Side-chain swaps in a minibinder against an Aquimarina immunity protein

The starting design is a helical, 71-residue minibinder that sits across the strands and neighbouring loops of its target, an Immunity protein 52 domain-containing protein from unclassified Aquimarina. All structures and outcomes here are computed, and none has been confirmed by experiment.

Target sequence: MANTITQINVIWKGRKQTLKECTESFLIFLERLKLYDPCFSTWYETGDSRKKGLENKLVYEYNYIKNKFCSNCKDNDYPKYDFDIRFWNGGLKDSLSYGISASLGGDGRIGNSICNLTFPYEGEIYEHYRIQENWEQLLELFIDHWQPDQYRDFNDQLVEL

Starting design: MFEKMLRVAEPFVPGYEPFVERLSRGDTSVLSQLTNRELDEIVEKLEKEDLSPDEVMMYQLLVAERERRRQ

Folding the sequences together gives this model.
Amino acid sequence: MANTITQINVIWKGRKQTLKECTESFLIFLERLKLYDPCFSTWYETGDSRKKGLENKLVYEYNYIKNKFCSNCKDNDYPKYDFDIRFWNGGLKDSLSYGISASLGGDGRIGNSICNLTFPYEGEIYEHYRIQENWEQLLELFIDHWQPDQYRDFNDQLVEL
Amino acid sequence: MFEKMLRVAEPFVPGYEPFVERLSRGDTSVLSQLTNRELDEIVEKLEKEDLSPDEVMMYQLLVAERERRRQ
Repeated sequence: MANTITQINVIWKGRKQTLKECTESFLIFLERLKLYDPCFSTWYETGDSRKKGLENKLVYEYNYIKNKFCSNCKDNDYPKYDFDIRFWNGGLKDSLSYGISASLGGDGRIGNSICNLTFPYEGEIYEHYRIQENWEQLLELFIDHWQPDQYRDFNDQLVEL
Repeated sequence: MFEKMLRVAEPFVPGYEPFVERLSRGDTSVLSQLTNRELDEIVEKLEKEDLSPDEVMMYQLLVAERERRRQ
């Protein structure tokens, strides 16, 4: 049986980047994702509970995204390890929830850079993206933006580019 | 039953039930969604819990993934 979660996951060797570069890249990516499919337009922060996360909606602004990567950093700072960020759609229940996450800007010491979209396991979004053709089209957007070294295929197996 | 693992994963993983289910079967591909910081935090939180034997196995997979990323 195929797994109950499908993801898009692109991975690359550390590309040392400043906070500004990570912020600009991620914001551009989110705008591209939103234009691609409106189901990826409204995001919320995570928190100690679903209710806490739902209090904080993502704002498509440079300073908001920068602050989520690092609240006490200057634009030209490099991370000690990397800059990371995570959002989710605010789904009413676990099976309808999906999320976007990234580790960016590091030199690879604590791990490769990633960008991941985890799909829900029921509902219209699940039904659309469980179709491999639709999944592959979205993967192309991730590959175009991030220029990764590897990705997880439709069966979650690592593929080298 | 994976009570502690589920509770620890919930803040980080939007599909945490299937995440834990797959990890309990040894499927480490689900760990790909975790940022490097999230992986560290989950490991640290689990170290403070009284884990069941199945949760210990999942904890060990998480630790192994963290070590792999540091290679």

The binder's first loop and helix 2 lie against target Arg86, Trp88, Asp94 and Tyr121. Helix 3 meets the strands around target Ser101 and Arg152. The following loop and helix 4 reach target Asp84 and Arg86, which form salt bridges with binder Arg37 and Glu38, respectively. Each mutant is built on, and compared with, the best design so far, called the working design.

1. Q33N shortens Gln33 in helix 3, which rests on target Asn116 and hydrogen-bonds through its backbone to target Arg86 and Ser101. The swap probably leaves the binder holding less tightly, going by the prediction, and is dropped. Asn33 keeps those contacts and adds hydrogen bonds to target Arg86 and Thr118, while binder Glu17 eases off target Asp94. Glutamine's longer reach may matter more than extra bonds.

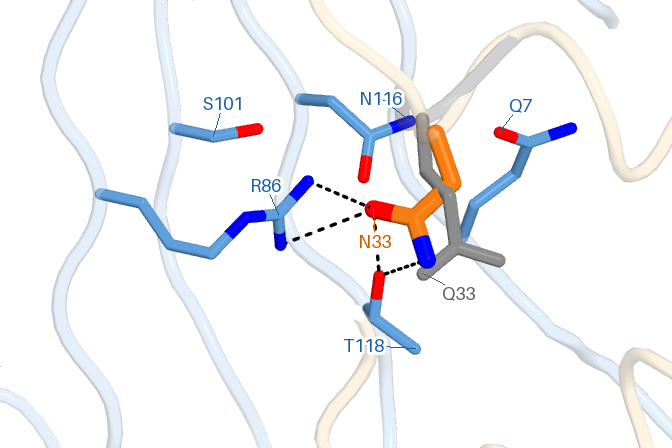
Q33N near target Arg86, Asn116 and Thr118, with the old side chain gray, the new one orange and target residues blue. Here and below, any dashes link polar atoms that lie close in one sampled model; some don't hold up in repeat predictions, and the text doesn't count them.

2. E10R reverses the charge of Glu10 in helix 1, which only grazes target Arg50. The E10R form is predicted to grip far more tightly and becomes the working design. Arg10 just brushes target Gly47 and Asp48, and binder Pro18 settles against target Asp94. Such light contact hardly explains so large a gain, though a positive charge plausibly suits the neighbourhood of the target's Asp48.

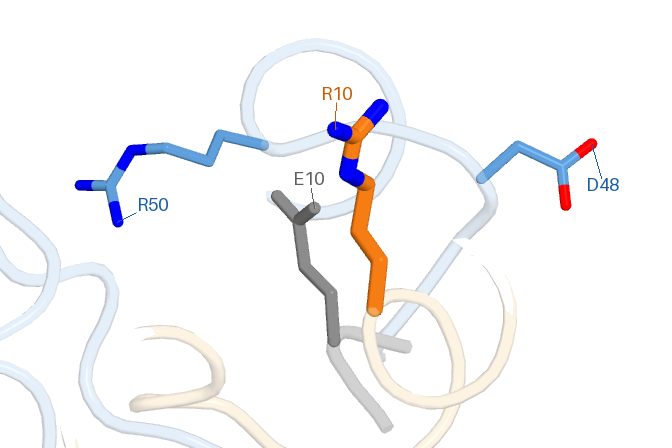
E10R beside target Asp48 and Arg50.

3. F12Q+G15Y+R37K changes Phe12, whose backbone bonds to target Arg86; Gly15, which skims target Asp94, Ser97 and Tyr121; and Arg37, which lies on target Tyr81 and pairs with target Asp84. Of the two, the working design is by far the better predicted binder. The mutant cannot be placed reliably, so there are no new contacts to interpret and no single swap to blame.

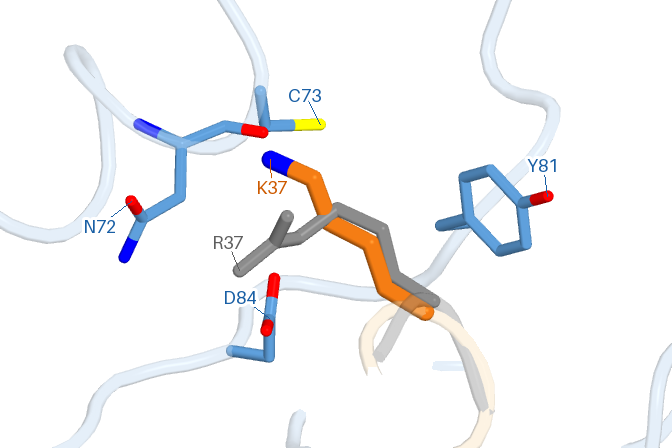
R37K laid onto the working design's pose, near target Asn72, Tyr81 and Asp84.

4. P18A replaces Pro18 in helix 2, which sits against target Asp94 and Tyr121. For predicted binding it is likely a wash, and the working design stays. Ala18 still touches target Tyr121, and its backbone bonds to target Asp94, probably through the amide hydrogen that proline lacks. Losses elsewhere, including the bond from binder Ser32 to target Arg152, may cancel that gain.

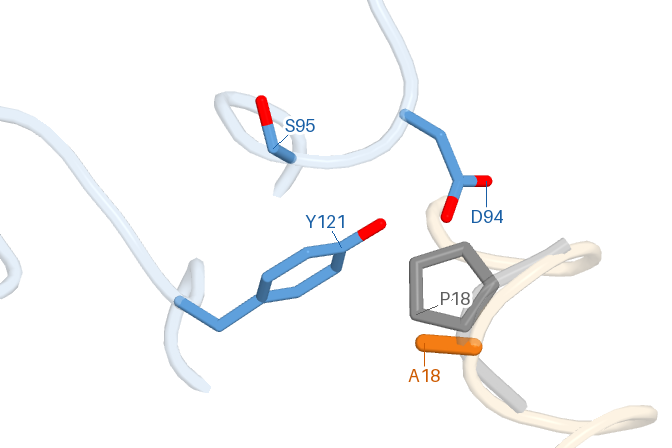
P18A with target Asp94, Ser95 and Tyr121.

5. R22E puts an acid in place of Arg22, a helix 2 residue leaning on target Tyr121. It appears detrimental to modelled binding and is set aside. Glu22 touches target Ile5 and hydrogen-bonds to target Tyr121. Farther off, binder Asn36 gains contacts while binder Arg37 and Asp40 lose target Tyr81, so the cost may lie in how the whole binder settles.

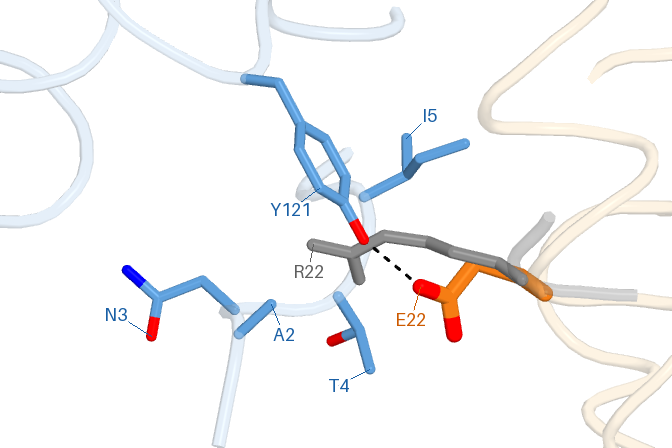
R22E near target Ile5 and Tyr121.

6. P14E+R25W+R68E alters loop residue Pro14, which rests on target Trp88; Arg25 in helix 2, which grazes target Met1; and Arg68 in helix 5, near the like charge of target Arg152. The trio probably loosens predicted binding and is not kept. Glu14 touches target Thr46 and Trp88, but Trp25 and Glu68 find no lasting partner. Any relief from charge repulsion seems to be outweighed.

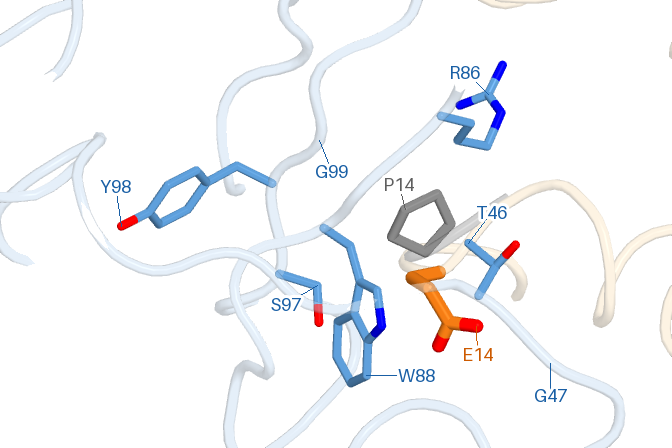
P14E among target Thr46, Arg86 and Trp88.

7. E17N+R22I+D27N neutralizes Glu17, which lies against target Asp94 despite their shared charge and bonds to it through the backbone; Arg22, on target Tyr121; and loop residue Asp27, which skims target Asn3. This form is expected to grip far less tightly and is discarded. The binder shifts, with helix 2 losing target Asp94 and Tyr121 as helix 3 gains target Thr6 and Asp156. Asn17 and Ile22 hold nothing steadily, suggesting that helix 2 has lost its footing.

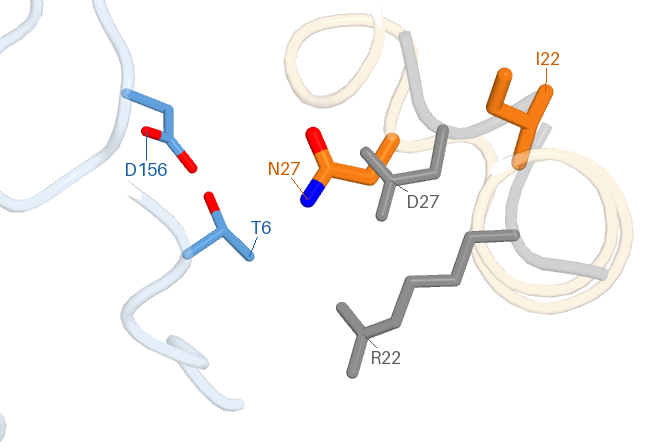
R22I and D27N with target Thr6 and Asp156, the old binder laid onto the new pose.

8. P14H puts an aromatic ring where Pro14 meets target Trp88. Between this mutant and the working design, the prediction strongly favors the working design. His14 keeps target Trp88, adds target Ser97, Tyr98, Gly99 and Thr118, and bonds to the backbone of that glycine. These richer contacts don't explain the result; perhaps the loop needs proline's rigidity.

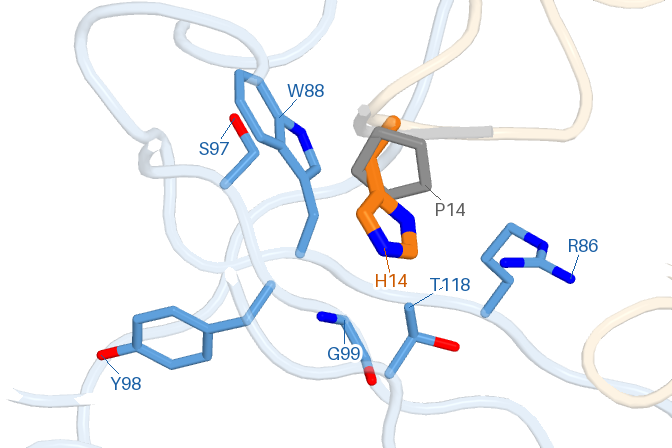
P14H with target Trp88, Ser97, Tyr98, Gly99 and Thr118.

9. S32F enlarges Ser32 in helix 3, which hydrogen-bonds to target Arg152. It is likely an improvement in computed binding and joins the working design. Phe32 gives up the bond but lies against target Gln7, Arg152 and Asp156, while binder Asn36 regains bonds to target Asp82 and Ser103. Polar side chains also offer surfaces to pack against, and a ring probably covers them better than serine.

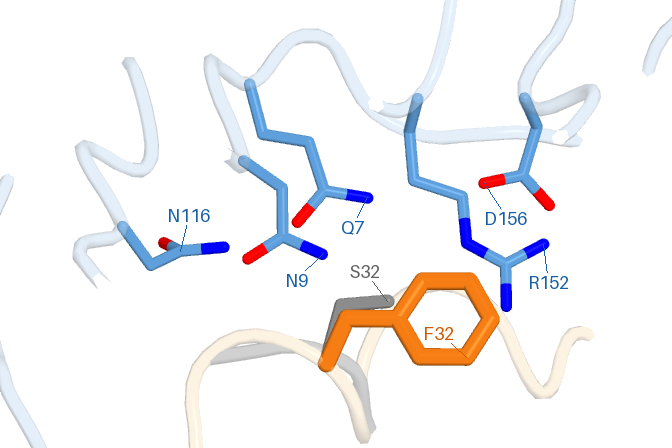
S32F against target Gln7, Arg152 and Asp156.

10. S29D adds a charge at Ser29 in helix 3, which bonds to the backbone of target Ile5 and, through its own backbone, to target Gln7. The swap appears to harm predicted binding, so serine stays. Asp29 loses the bond to target Ile5 and sits against target Asp156, which binder Phe32 no longer covers. Repulsion between the acids is a reasonable explanation.

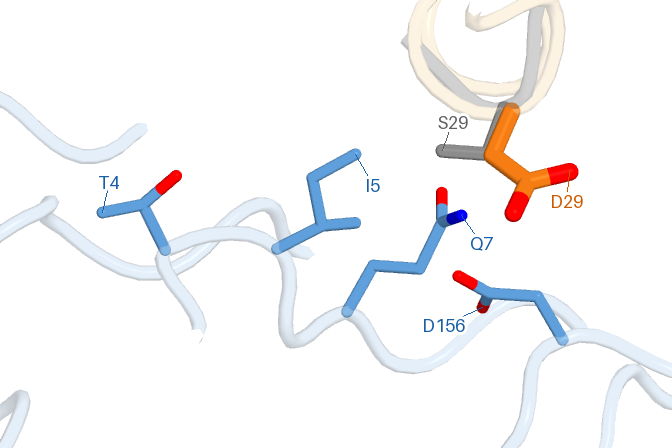
S29D near target Ile5, Gln7 and Asp156.

11. Q33T puts a short, branched side chain at Gln33, which now rests on target Thr118. Modelled binding is probably weaker, and the swap is dropped. Thr33 keeps the backbone bonds and adds hydrogen bonds to target Arg86, Asn116 and Thr118, but binder Ser29 and Phe32 let go of target Ile5 and Asp156, respectively. As with asparagine, a shorter residue may gain local bonds at the expense of fit elsewhere.

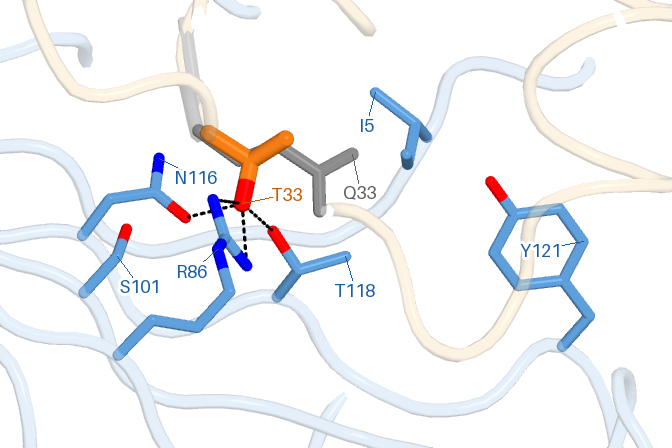
Q33T with target Arg86, Ser101, Asn116 and Thr118.

12. E17F+R22M+F32K replaces Glu17, against target Asp94; Arg22, now contacting target Thr4, Ile5 and Tyr121; and Phe32, on target Gln7, Arg152 and Asp156. This form has a far weaker predicted grip and is not kept. Phe17 reaches target Ile5, Thr118 and Tyr121, and Met22 touches target Asn3 and Ile5. Lys32 pairs with target Asp156 but sits near the positive target Arg152. That repulsion and the lost ring may contribute, though the swaps are not separated.

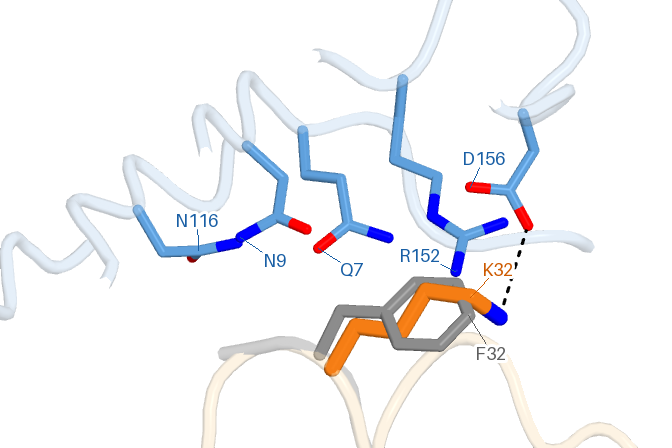
F32K beside target Gln7, Arg152 and Asp156.

13. G15N+P18A+E41R changes Gly15, lightly touching target Asp94, Ser97 and Tyr121; Pro18, on target Asp94 and Tyr121; and Glu41 in helix 4, which has no steady partner. Here the better predicted binder is the mutant, and all three swaps carry forward. Asn15 additionally brushes target Ile5 and Thr118, the Ala18 backbone bonds to target Asp94, and Arg41 grazes target Asp75 and Asn76. P18A alone was neutral earlier, so the gain may come from the other swaps or from the combination.

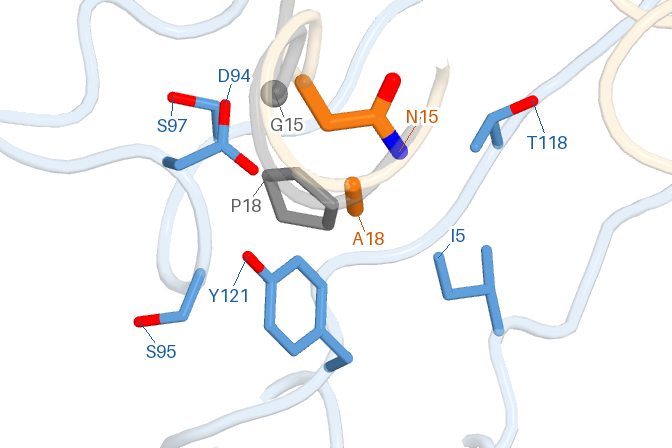
P18A and G15N near target Asp94, Ser97, Thr118 and Tyr121.

14. P11Q replaces loop residue Pro11, whose backbone bonds to target Thr46. It is likely a wash for predicted affinity, and proline stays. Gln11 only skims target Thr46, Gly47 and Asp48, while binder Arg10 and Pro14 ease off target Asp48 and Arg86, respectively. Those close contacts seem dispensable.

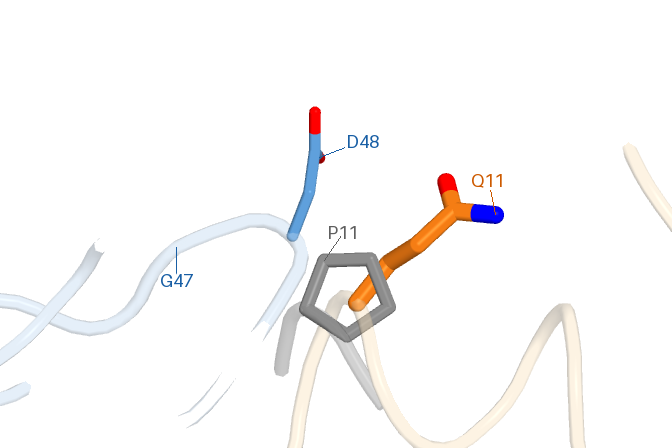
P11Q next to target Gly47 and Asp48.

15. Q33W+R37L+R41L puts hydrophobic residues at Gln33, on target Thr118; Arg37, which touches target Asn72 and pairs with target Asp84; and Arg41, near target Asp75. The set appears detrimental to computed binding and is dropped. Trp33 meets target Thr6, Gln7 and Thr118 but loses the backbone bond to target Ser101. Leu37 keeps its neighbours without the salt bridge, and Leu41 has no steady contact. The lost polar interactions may outweigh the added packing.

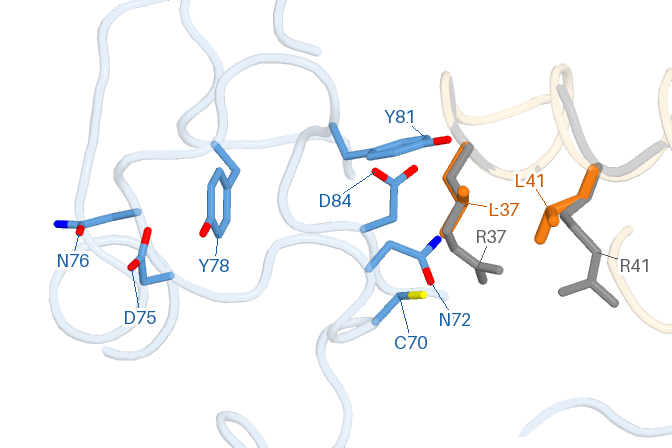
R37L and R41L with target Asn72, Asp75, Asn76 and Asp84.

16. T35Y enlarges Thr35, in the loop before helix 4, which hydrogen-bonds to target Asp84 and nestles against target Ala102. The swap probably leaves predicted binding far weaker, so threonine stays. No dependable placement emerges for the mutant. A fair guess is that tyrosine cannot fit where threonine sits close against the strands.

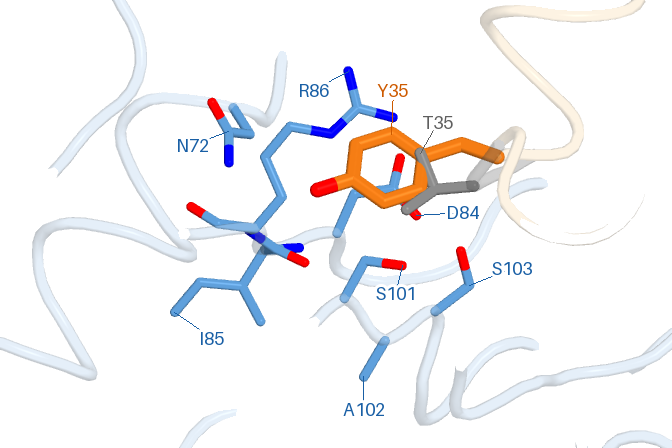
T35Y with target Asp84, Arg86 and Ala102.

17. F32Y adds a hydroxyl to Phe32, currently lying on target Gln7 and Arg152. The F32Y form is modelled to grip about as tightly, and phenylalanine is retained. Tyr32 keeps both neighbours and hydrogen-bonds to target Arg152. The ring seems to be what counts, perhaps because the new bond merely replaces one to water.

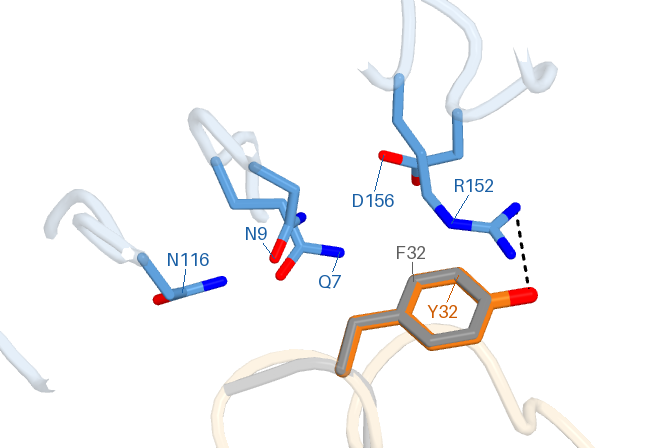
F32Y against target Gln7 and Arg152.

18. R10S+P14M+T35R changes Arg10, on target Asp48; Pro14, on target Arg86 and Trp88; and Thr35, on target Asp84 and Ala102. Of the two, the working design is expected to bind far better, and it stays. The mutant finds no trustworthy position on the target. Crowding at binder position 35 would agree with T35Y, but losing the arginine or the proline could also contribute.

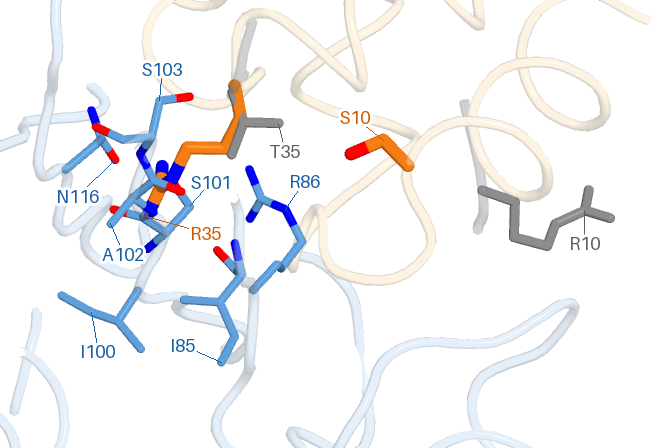
T35R and R10S laid onto the working design's pose, with target Arg86, Ser101, Ala102 and Ser103.

The best design overall is the one from mutant 13, carrying E10R+G15N+P18A+S32F+E41R. It is predicted to bind far better than the start, with a confidently modelled interface.

Final design: MFEKMLRVARPFVPNYEAFVERLSRGDTSVLFQLTNRELDRIVEKLEKEDLSPDEVMMYQLLVAERERRRQ

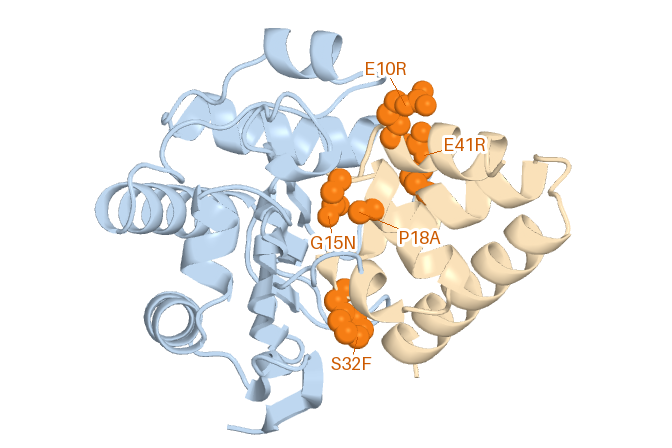
The whole final complex, with the target pale blue, the binder pale orange and side chains that differ from the start as orange spheres.

The predictions favor a binder whose residues 32 to 38 sit closely on the target's strands. That means an aromatic ring at 32 over target Gln7 and Arg152, glutamine at 33, and a compact threonine at 35 against target Asp84. Binder Asn36 bonds to target Asp82 and Ser103, and binder Arg37 and Glu38 pair with target Asp84 and Arg86, though none of these binder residues is tested alone.

Toward the binder's N terminus, they favor arginine at 10 near target Asp48, proline at 14 on target Trp88, and arginine at 22, with helix 2 seated on target Asp94 and Tyr121. Binder Asn15, Ala18 and Arg41 are favored as a set, and position 11 tolerates glutamine. The predictions argue against bulk at 35, shorter side chains at 33, and acids at 22 or 29. They also argue against choosing a swap just because it adds hydrogen bonds.